Recognition of a plasmid stabilization system protein by a nanobody

The nanobody covered a largely helical surface and an adjoining N-terminal strand of its target, a plasmid stabilization system protein from Planctomycetaceae. All structures and binding effects described here were computed, and would need experiments to confirm them.

Target sequence: MARIILTAAAKNDLATIWSYIANDNPTAADKLLAQIDATFDLIRKSSDIGFSVENISPGLRCKPVKRNYLIFYKVSDSDIYIVHVLHAARDYERLFPS

Starting nanobody: DVQLVESGGGLVHPGGSLRLSCAASGRTFSDYFMGWFRQAPGKDREFVAAISSSGGNTYYADSVQGRFTISRDNDKNSVYLQMNSLKPEDTAVYYCAALLFADSTSGGILRKYWGRGTQVTVSS

Folding the sequences together gives this model.
Amino acid sequence: MARIILTAAAKNDLATIWSYIANDNPTAADKLLAQIDATFDLIRKSSDIGFSVENISPGLRCKPVKRNYLIFYKVSDSDIYIVHVLHAARDYERLFPS
Amino acid sequence: DVQLVESGGGLVHPGGSLRLSCAASGRTFSDYFMGWFRQAPGKDREFVAAISSSGGNTYYADSVQGRFTISRDNDKNSVYLQMNSLKPEDTAVYYCAALLFADSTSGGILRKYWGRGTQVTVSS
């Protein structure tokens, strides 16, 4: 059965999101994290629901979430590696090595 | 599951310092993102500070930036909040929080845990 595996970078991204939103509204921060977690489960069940973004990094896929956040992930050996979770307004392409 | 126990609260005069501790019991503490929140009587819960699982990244509410320092000791399963230059506005119950990032085949990989709180009172 496929697993969702959070990279260290993705864990730091989630912590940044939690902290940033919680500074203003802790309940909204919790709701967004819950929505992101639910979207990880959707990706686990069907890894092709995100876009391919090969132009950023080989094998990379992207699934949008509420509040203009993007989940970046790769599939390896049937497991789903969450590599980043970032706001769409960021210059995120510079975060992915070739 | 994790249990969180805060300590180090108390009464202090304005300008004083306190150090809060939060001891976590559970499996791997190093997987947890840790934070502090506070709630004054009649007010909503407010974010104070957070620290990444590795300790490499720290985050602070604007109201405490430069006065409070969060740190962690993964060997002791503990997170700390050094509070300097305390003001009456810092009076609150302070809560430790943990966010667990666990790998899972079934979903539900984010878990959030709260401590019972410790009282901090800043008064003349």

Numbering ran sequentially along each chain, without an antibody scheme. In the starting model, binder framework residues F37 and F47 lay against the target between W18 and P26, while the long CDR3 loop reached across to the strand. Each variant was compared with the template, meaning the best design so far, and its mutations were kept only if it replaced that template.

1. The mutation F101->N, in CDR3, was predicted to be severely damaging. The phenyl ring had rested against target L6, K11 and L14, and with asparagine the complex could not be modelled reliably. A small polar amide was probably a poor partner for this mostly aliphatic patch.

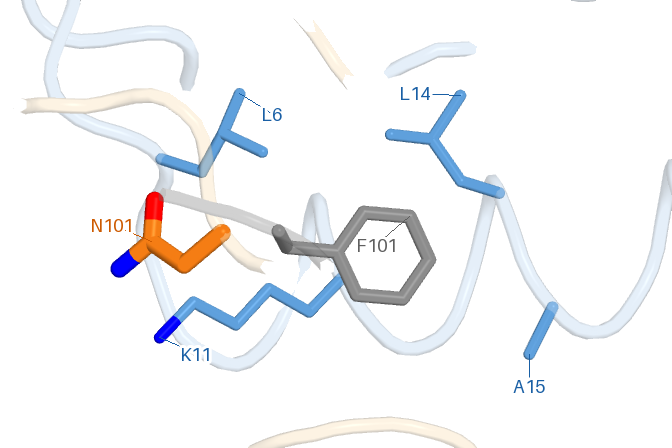
Binder F101->N beside target L6, K11, L14 and A15, with the old side chain gray, the new one orange and target residues blue. In every panel, a dashed line is a polar contact in that particular model; only those that persist from model to model count as bonds in the text.

2. Together, F101->W and T105->E in CDR3 were predicted to be neutral, and the template stayed. Tryptophan still met target L6 and L14, though not K11. Glutamate gave up threonine's contacts with target M1, A2, R3 and R44, and binder I109 lost target L6. Position 101 thus seemed to accept another aromatic ring.

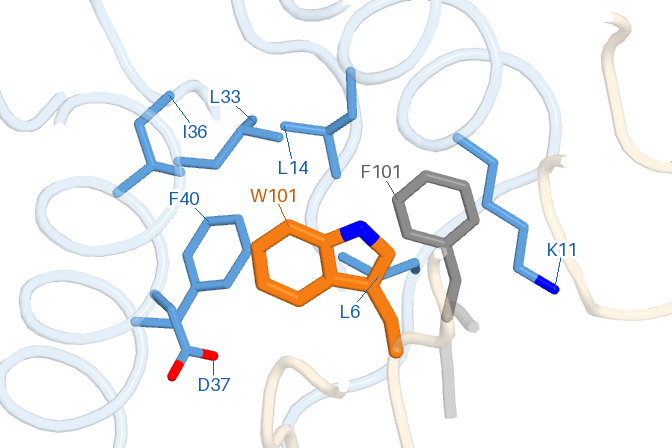
Binder F101->W with target residues including L6, K11 and L14.

3. The CDR3 variant G108->L was inferior by the score. Glycine had only grazed target D37, and the leucine variant found no dependable binding orientation. The loop may have had difficulty accommodating a bulky side chain here.

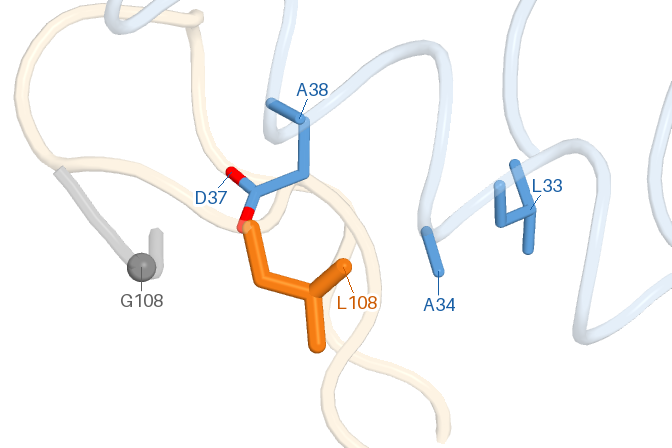
Binder G108->L, overlaid on the template's pose, near target L33, A34, D37 and A38.

4. G108->W, at the same position, was predicted to be deleterious. In place of glycine's marginal contact with target D37, there was again no trustworthy interface to inspect. The result was consistent with a limit on size, without establishing one.

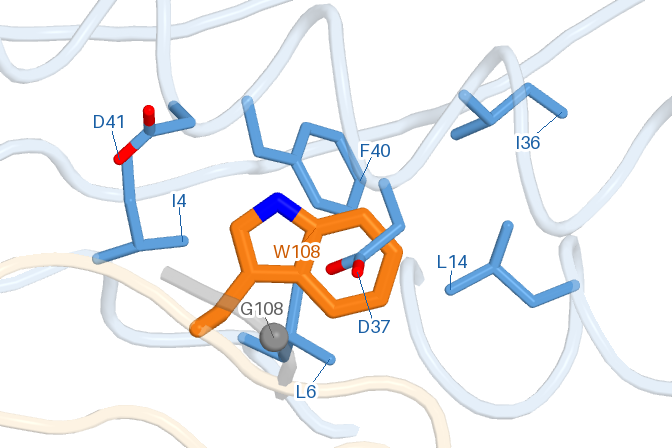
Binder G108->W, overlaid on the template's pose, with target residues including I36, D37, F40 and D41.

5. D103->I, also in CDR3, was predicted to be damaging. Aspartate had lain against I5 of the target strand, whereas the variant's placement was uncertain. A hydrophobic neighbor apparently did not make this a hydrophobic site, perhaps because a strand edge also exposes polar backbone groups.

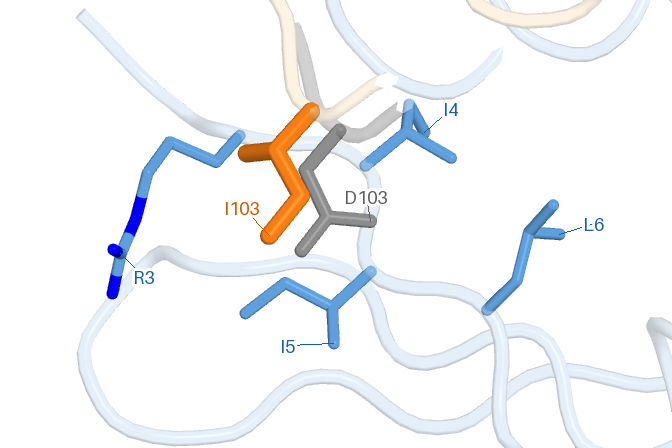
Binder D103->I alongside target R3, I4, I5 and L6.

6. The CDR3 pair L99->V and I109->Y was predicted to be advantageous and entered the template. Valine preserved the contact with target W18. Tyrosine kept target I4 and F40 and the backbone hydrogen bond to D37; it left L6, but leaned on D37 and D41 and hydrogen-bonded to the latter. Binder L110 also reached target I36. A ring with a polar tip plausibly suited this boundary between nonpolar and acidic surface, although neither mutation was tested alone.

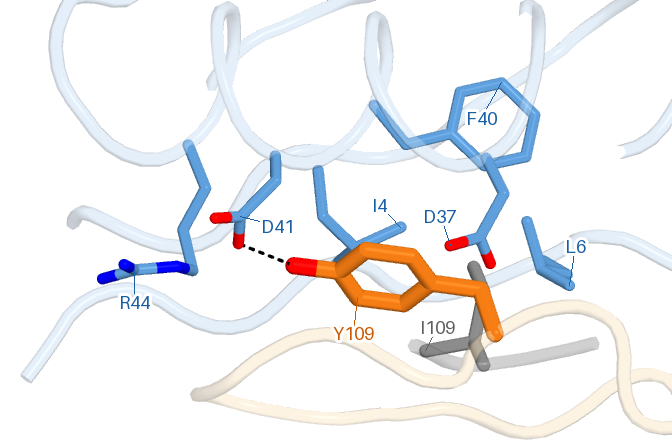
Binder I109->Y among target I4, L6, D37, F40, D41 and R44.

7. Combining Y59->M in CDR2 with D103->Y in CDR3 gave a variant far inferior by the score. In the template, binder Y59 had covered target T16 and S19 and hydrogen-bonded to T16, while binder D103 bonded to the backbone of target L6. No convincing complex emerged for the variant. Removing these polar interactions was a likely cause, but the cost could not be divided between the mutations.

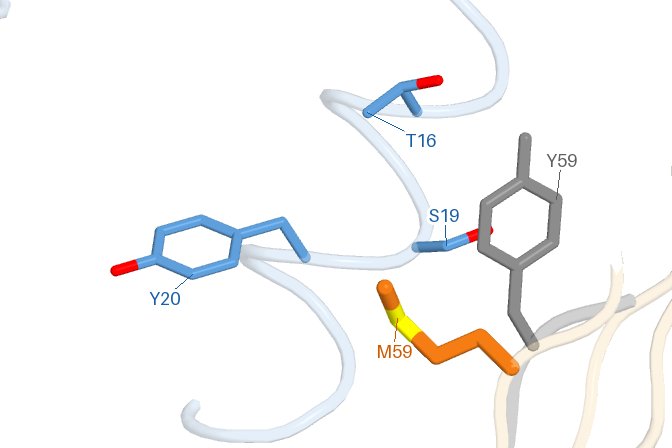
Binder Y59->M near target T16, S19 and Y20.

8. In CDR1, F33->Y was predicted to be deleterious. Phenylalanine had touched target A15 and W18, whereas tyrosine retained only A15. The added hydroxyl may have been hard to bury there, shifting the ring away from the target's indole.

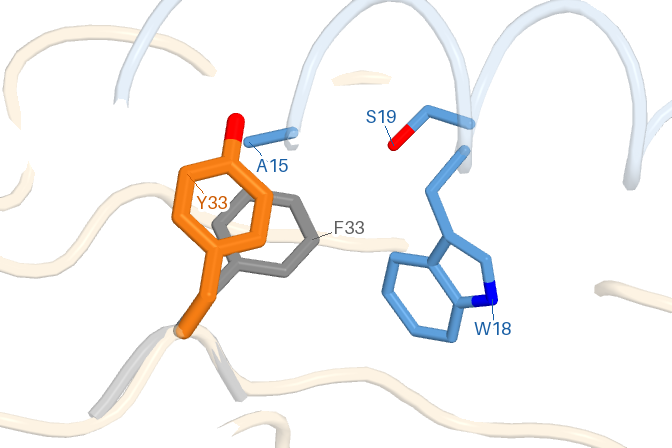
Binder F33->Y facing target A15, W18 and S19.

9. T105->D with G108->P, both in CDR3, was predicted to be beneficial, and this variant became the template. Aspartate kept the contact with target R3 and the backbone hydrogen bond to R44, and added M1. Proline, like glycine, merely brushed target D37. Binder Y109 gained a hydrogen bond to target R44, while binder V99 and L110 lost target W18 and I36, respectively. Negative charge near the arginines, a stiffer loop, or both could have been responsible.

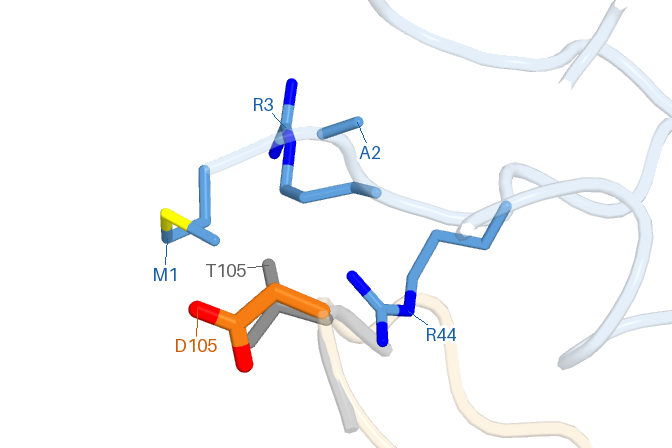
Binder T105->D beside target M1, A2, R3 and R44.

10. Y109->M was predicted to be strongly deleterious. Methionine settled against target I4, L6 and F40 and kept the backbone bond to D37, but lacked tyrosine's hydrogen bonds to D41 and R44. Among other shifts, binder D31 lost its salt bridge with target K11, and new hydrogen bonds appeared at target N12 and N23. Nonpolar packing alone seemed a poor substitute for tyrosine's mixed chemistry.

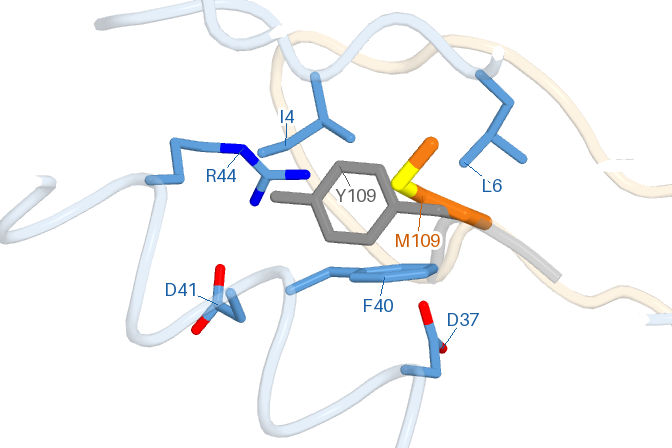
Binder Y109->M among target I4, L6, D37, F40, D41 and R44.

11. The variant carrying P108->N and Y109->I was markedly inferior by the score. Asparagine made little contact with target D37, as proline had. Isoleucine recovered target L6 but forfeited the hydrogen bonds to D41 and R44, and binder D103 lost its bond to the target strand. The resemblance to the methionine variant implicated the missing tyrosine, though removing proline may have contributed.

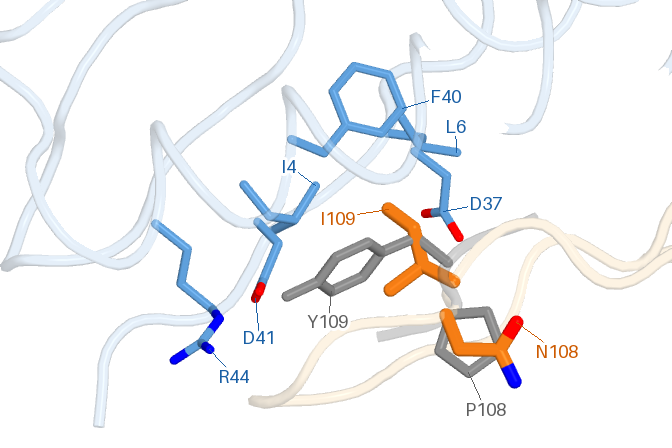
Binder Y109->I and P108->N with target I4, L6, D37, F40, D41 and R44.

12. S104->T, in CDR3, was predicted to be damaging. The backbone-to-backbone hydrogen bond with target I4 survived, but binder D103 parted from target I5 and L6, and binder D105 from target R3. Threonine's branched side chain probably disturbed how its neighbors lay along the strand.

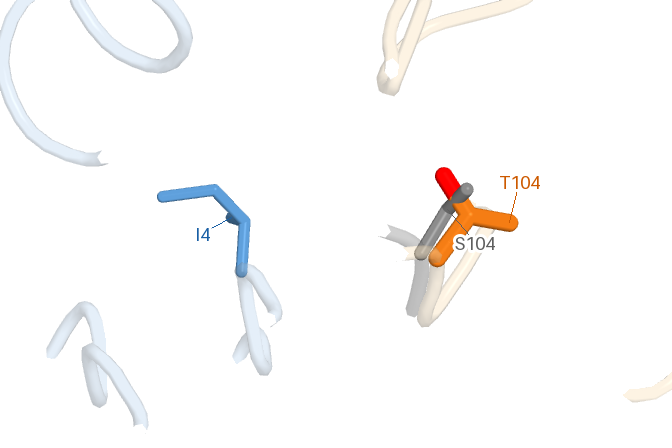
Binder S104->T next to target I4.

13. By the score, the CDR2 variant Y59->T was inferior. Tyrosine had spanned target A15, T16 and S19, with a hydrogen bond to T16, whereas threonine scarcely reached S19. A hydroxyl on so short a side chain apparently could not replace the long aromatic one.

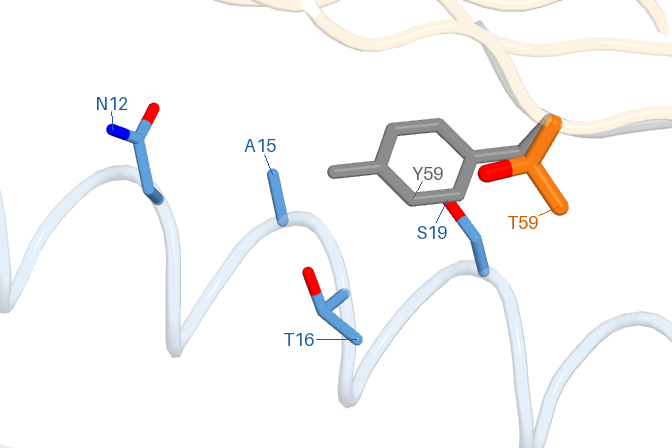
Binder Y59->T opposite target N12, A15, T16 and S19.

14. F33->M, in CDR1, was predicted to be advantageous and was carried forward. Methionine kept target A15 and W18 and extended to L14, while binder A50, A97 and V99 all came into contact with target W18. A flexible nonpolar chain may have let the binder close around the indole better than a rigid ring did.

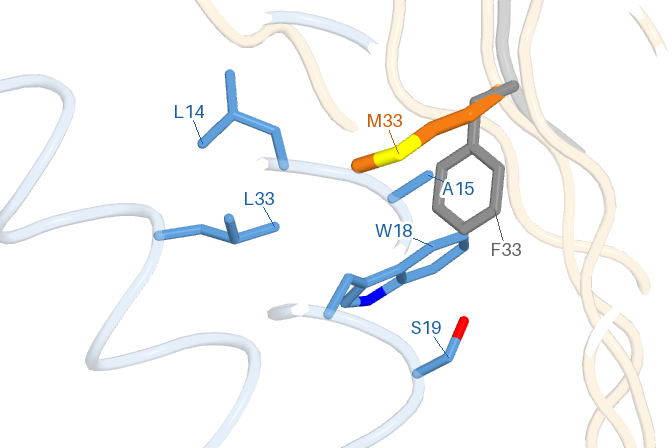
Binder F33->M with target L14, A15, W18, S19 and L33.

15. The CDR2 mutation S52->A was predicted to be tolerated, with no clear gain, and was not retained. Both side chains only skimmed target N12 and A15, although binder S54 acquired a hydrogen bond to N12. The hydroxyl at position 52 appeared dispensable.

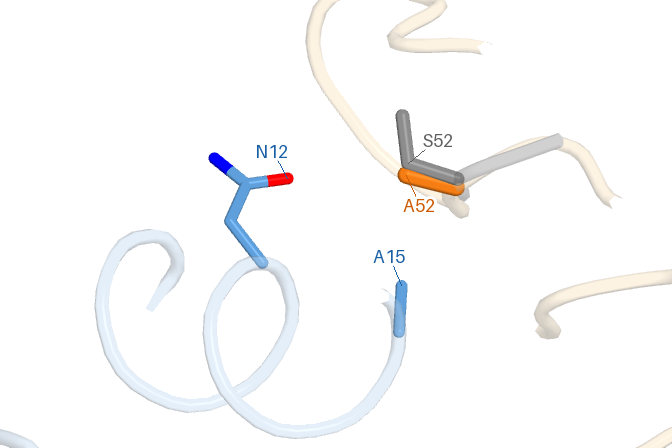
Binder S52->A near target N12 and A15.

16. A50->S and N57->H, made together in CDR2, were predicted to be deleterious. Serine stayed against target W18 and added a hydrogen bond to S19, while histidine lost asparagine's faint contact with target N12. These contacts did not readily explain the decline.

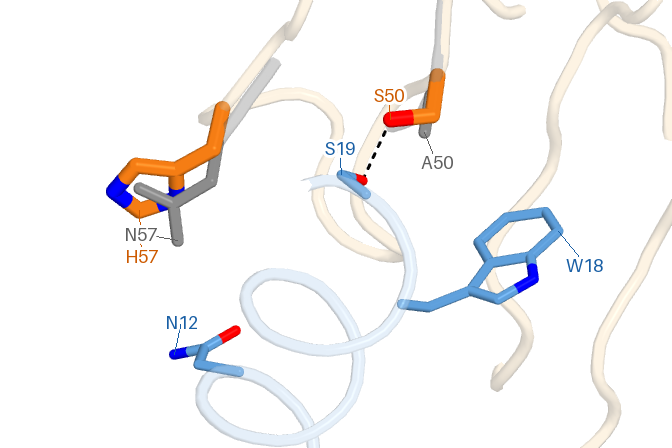
Binder A50->S and N57->H beside target N12, W18 and S19.

17. M33->Y, in CDR1, was predicted to be highly damaging. Tyrosine kept target A15 but lost L14 and W18, and binder A50, Y59 and L110 separated from target W18, A15 and F40, respectively. As with F33->Y, a rigid ring bearing a hydroxyl seemed ill suited to this nonpolar site.

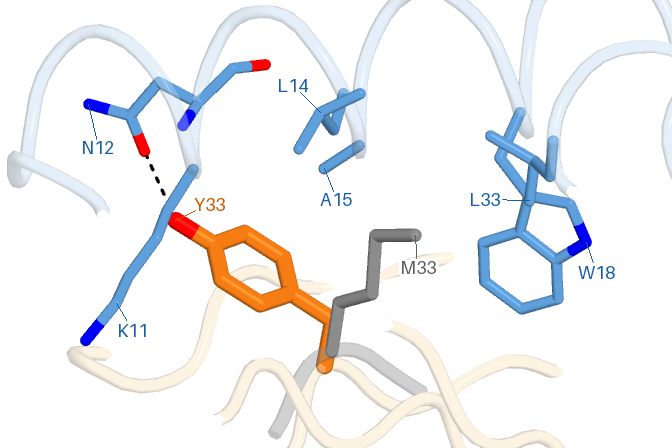
Binder M33->Y with target residues including L14, A15 and W18.

The best design was variant 14, which carried F33->M, L99->V, T105->D, G108->P and I109->Y. It was far superior to the starting nanobody by the score, and its interface was predicted with confidence.

Final nanobody: DVQLVESGGGLVHPGGSLRLSCAASGRTFSDYMMGWFRQAPGKDREFVAAISSSGGNTYYADSVQGRFTISRDNDKNSVYLQMNSLKPEDTAVYYCAAVLFADSDSGPYLRKYWGRGTQVTVSS

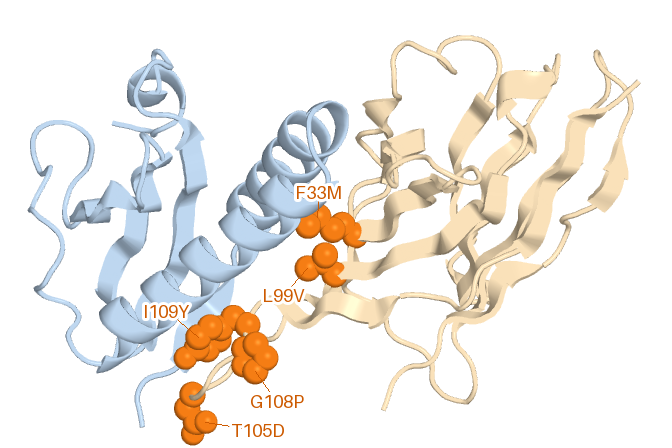
The final complex, with the target pale blue, the binder pale orange and side chains that differ from the start as orange spheres.

On the helical face, the predictions favored a nonpolar enclosure for target W18, formed by binder M33, F37, A50, A97 and V99, with flexible methionine preferred at 33. They also favored an aromatic ring at binder 101 over target L6 and L14, and tyrosine at binder 59 reaching target T16. Binder R45 and K112 formed salt bridges with target D30 but were never varied.

Along the target strand, the preferred binder residues were aspartate at 103 and unbranched serine at 104, with D105 and P108 supported only as a pair. Tyrosine was favored at binder 109, where it joined packing on target I4 and F40 to hydrogen bonding with D41 and R44. Within the binder, the predictions argued against tyrosine at 33, threonine at 59 or 104, asparagine at 101, bulky hydrophobic residues at 103 or 108, and purely nonpolar replacements for Y109.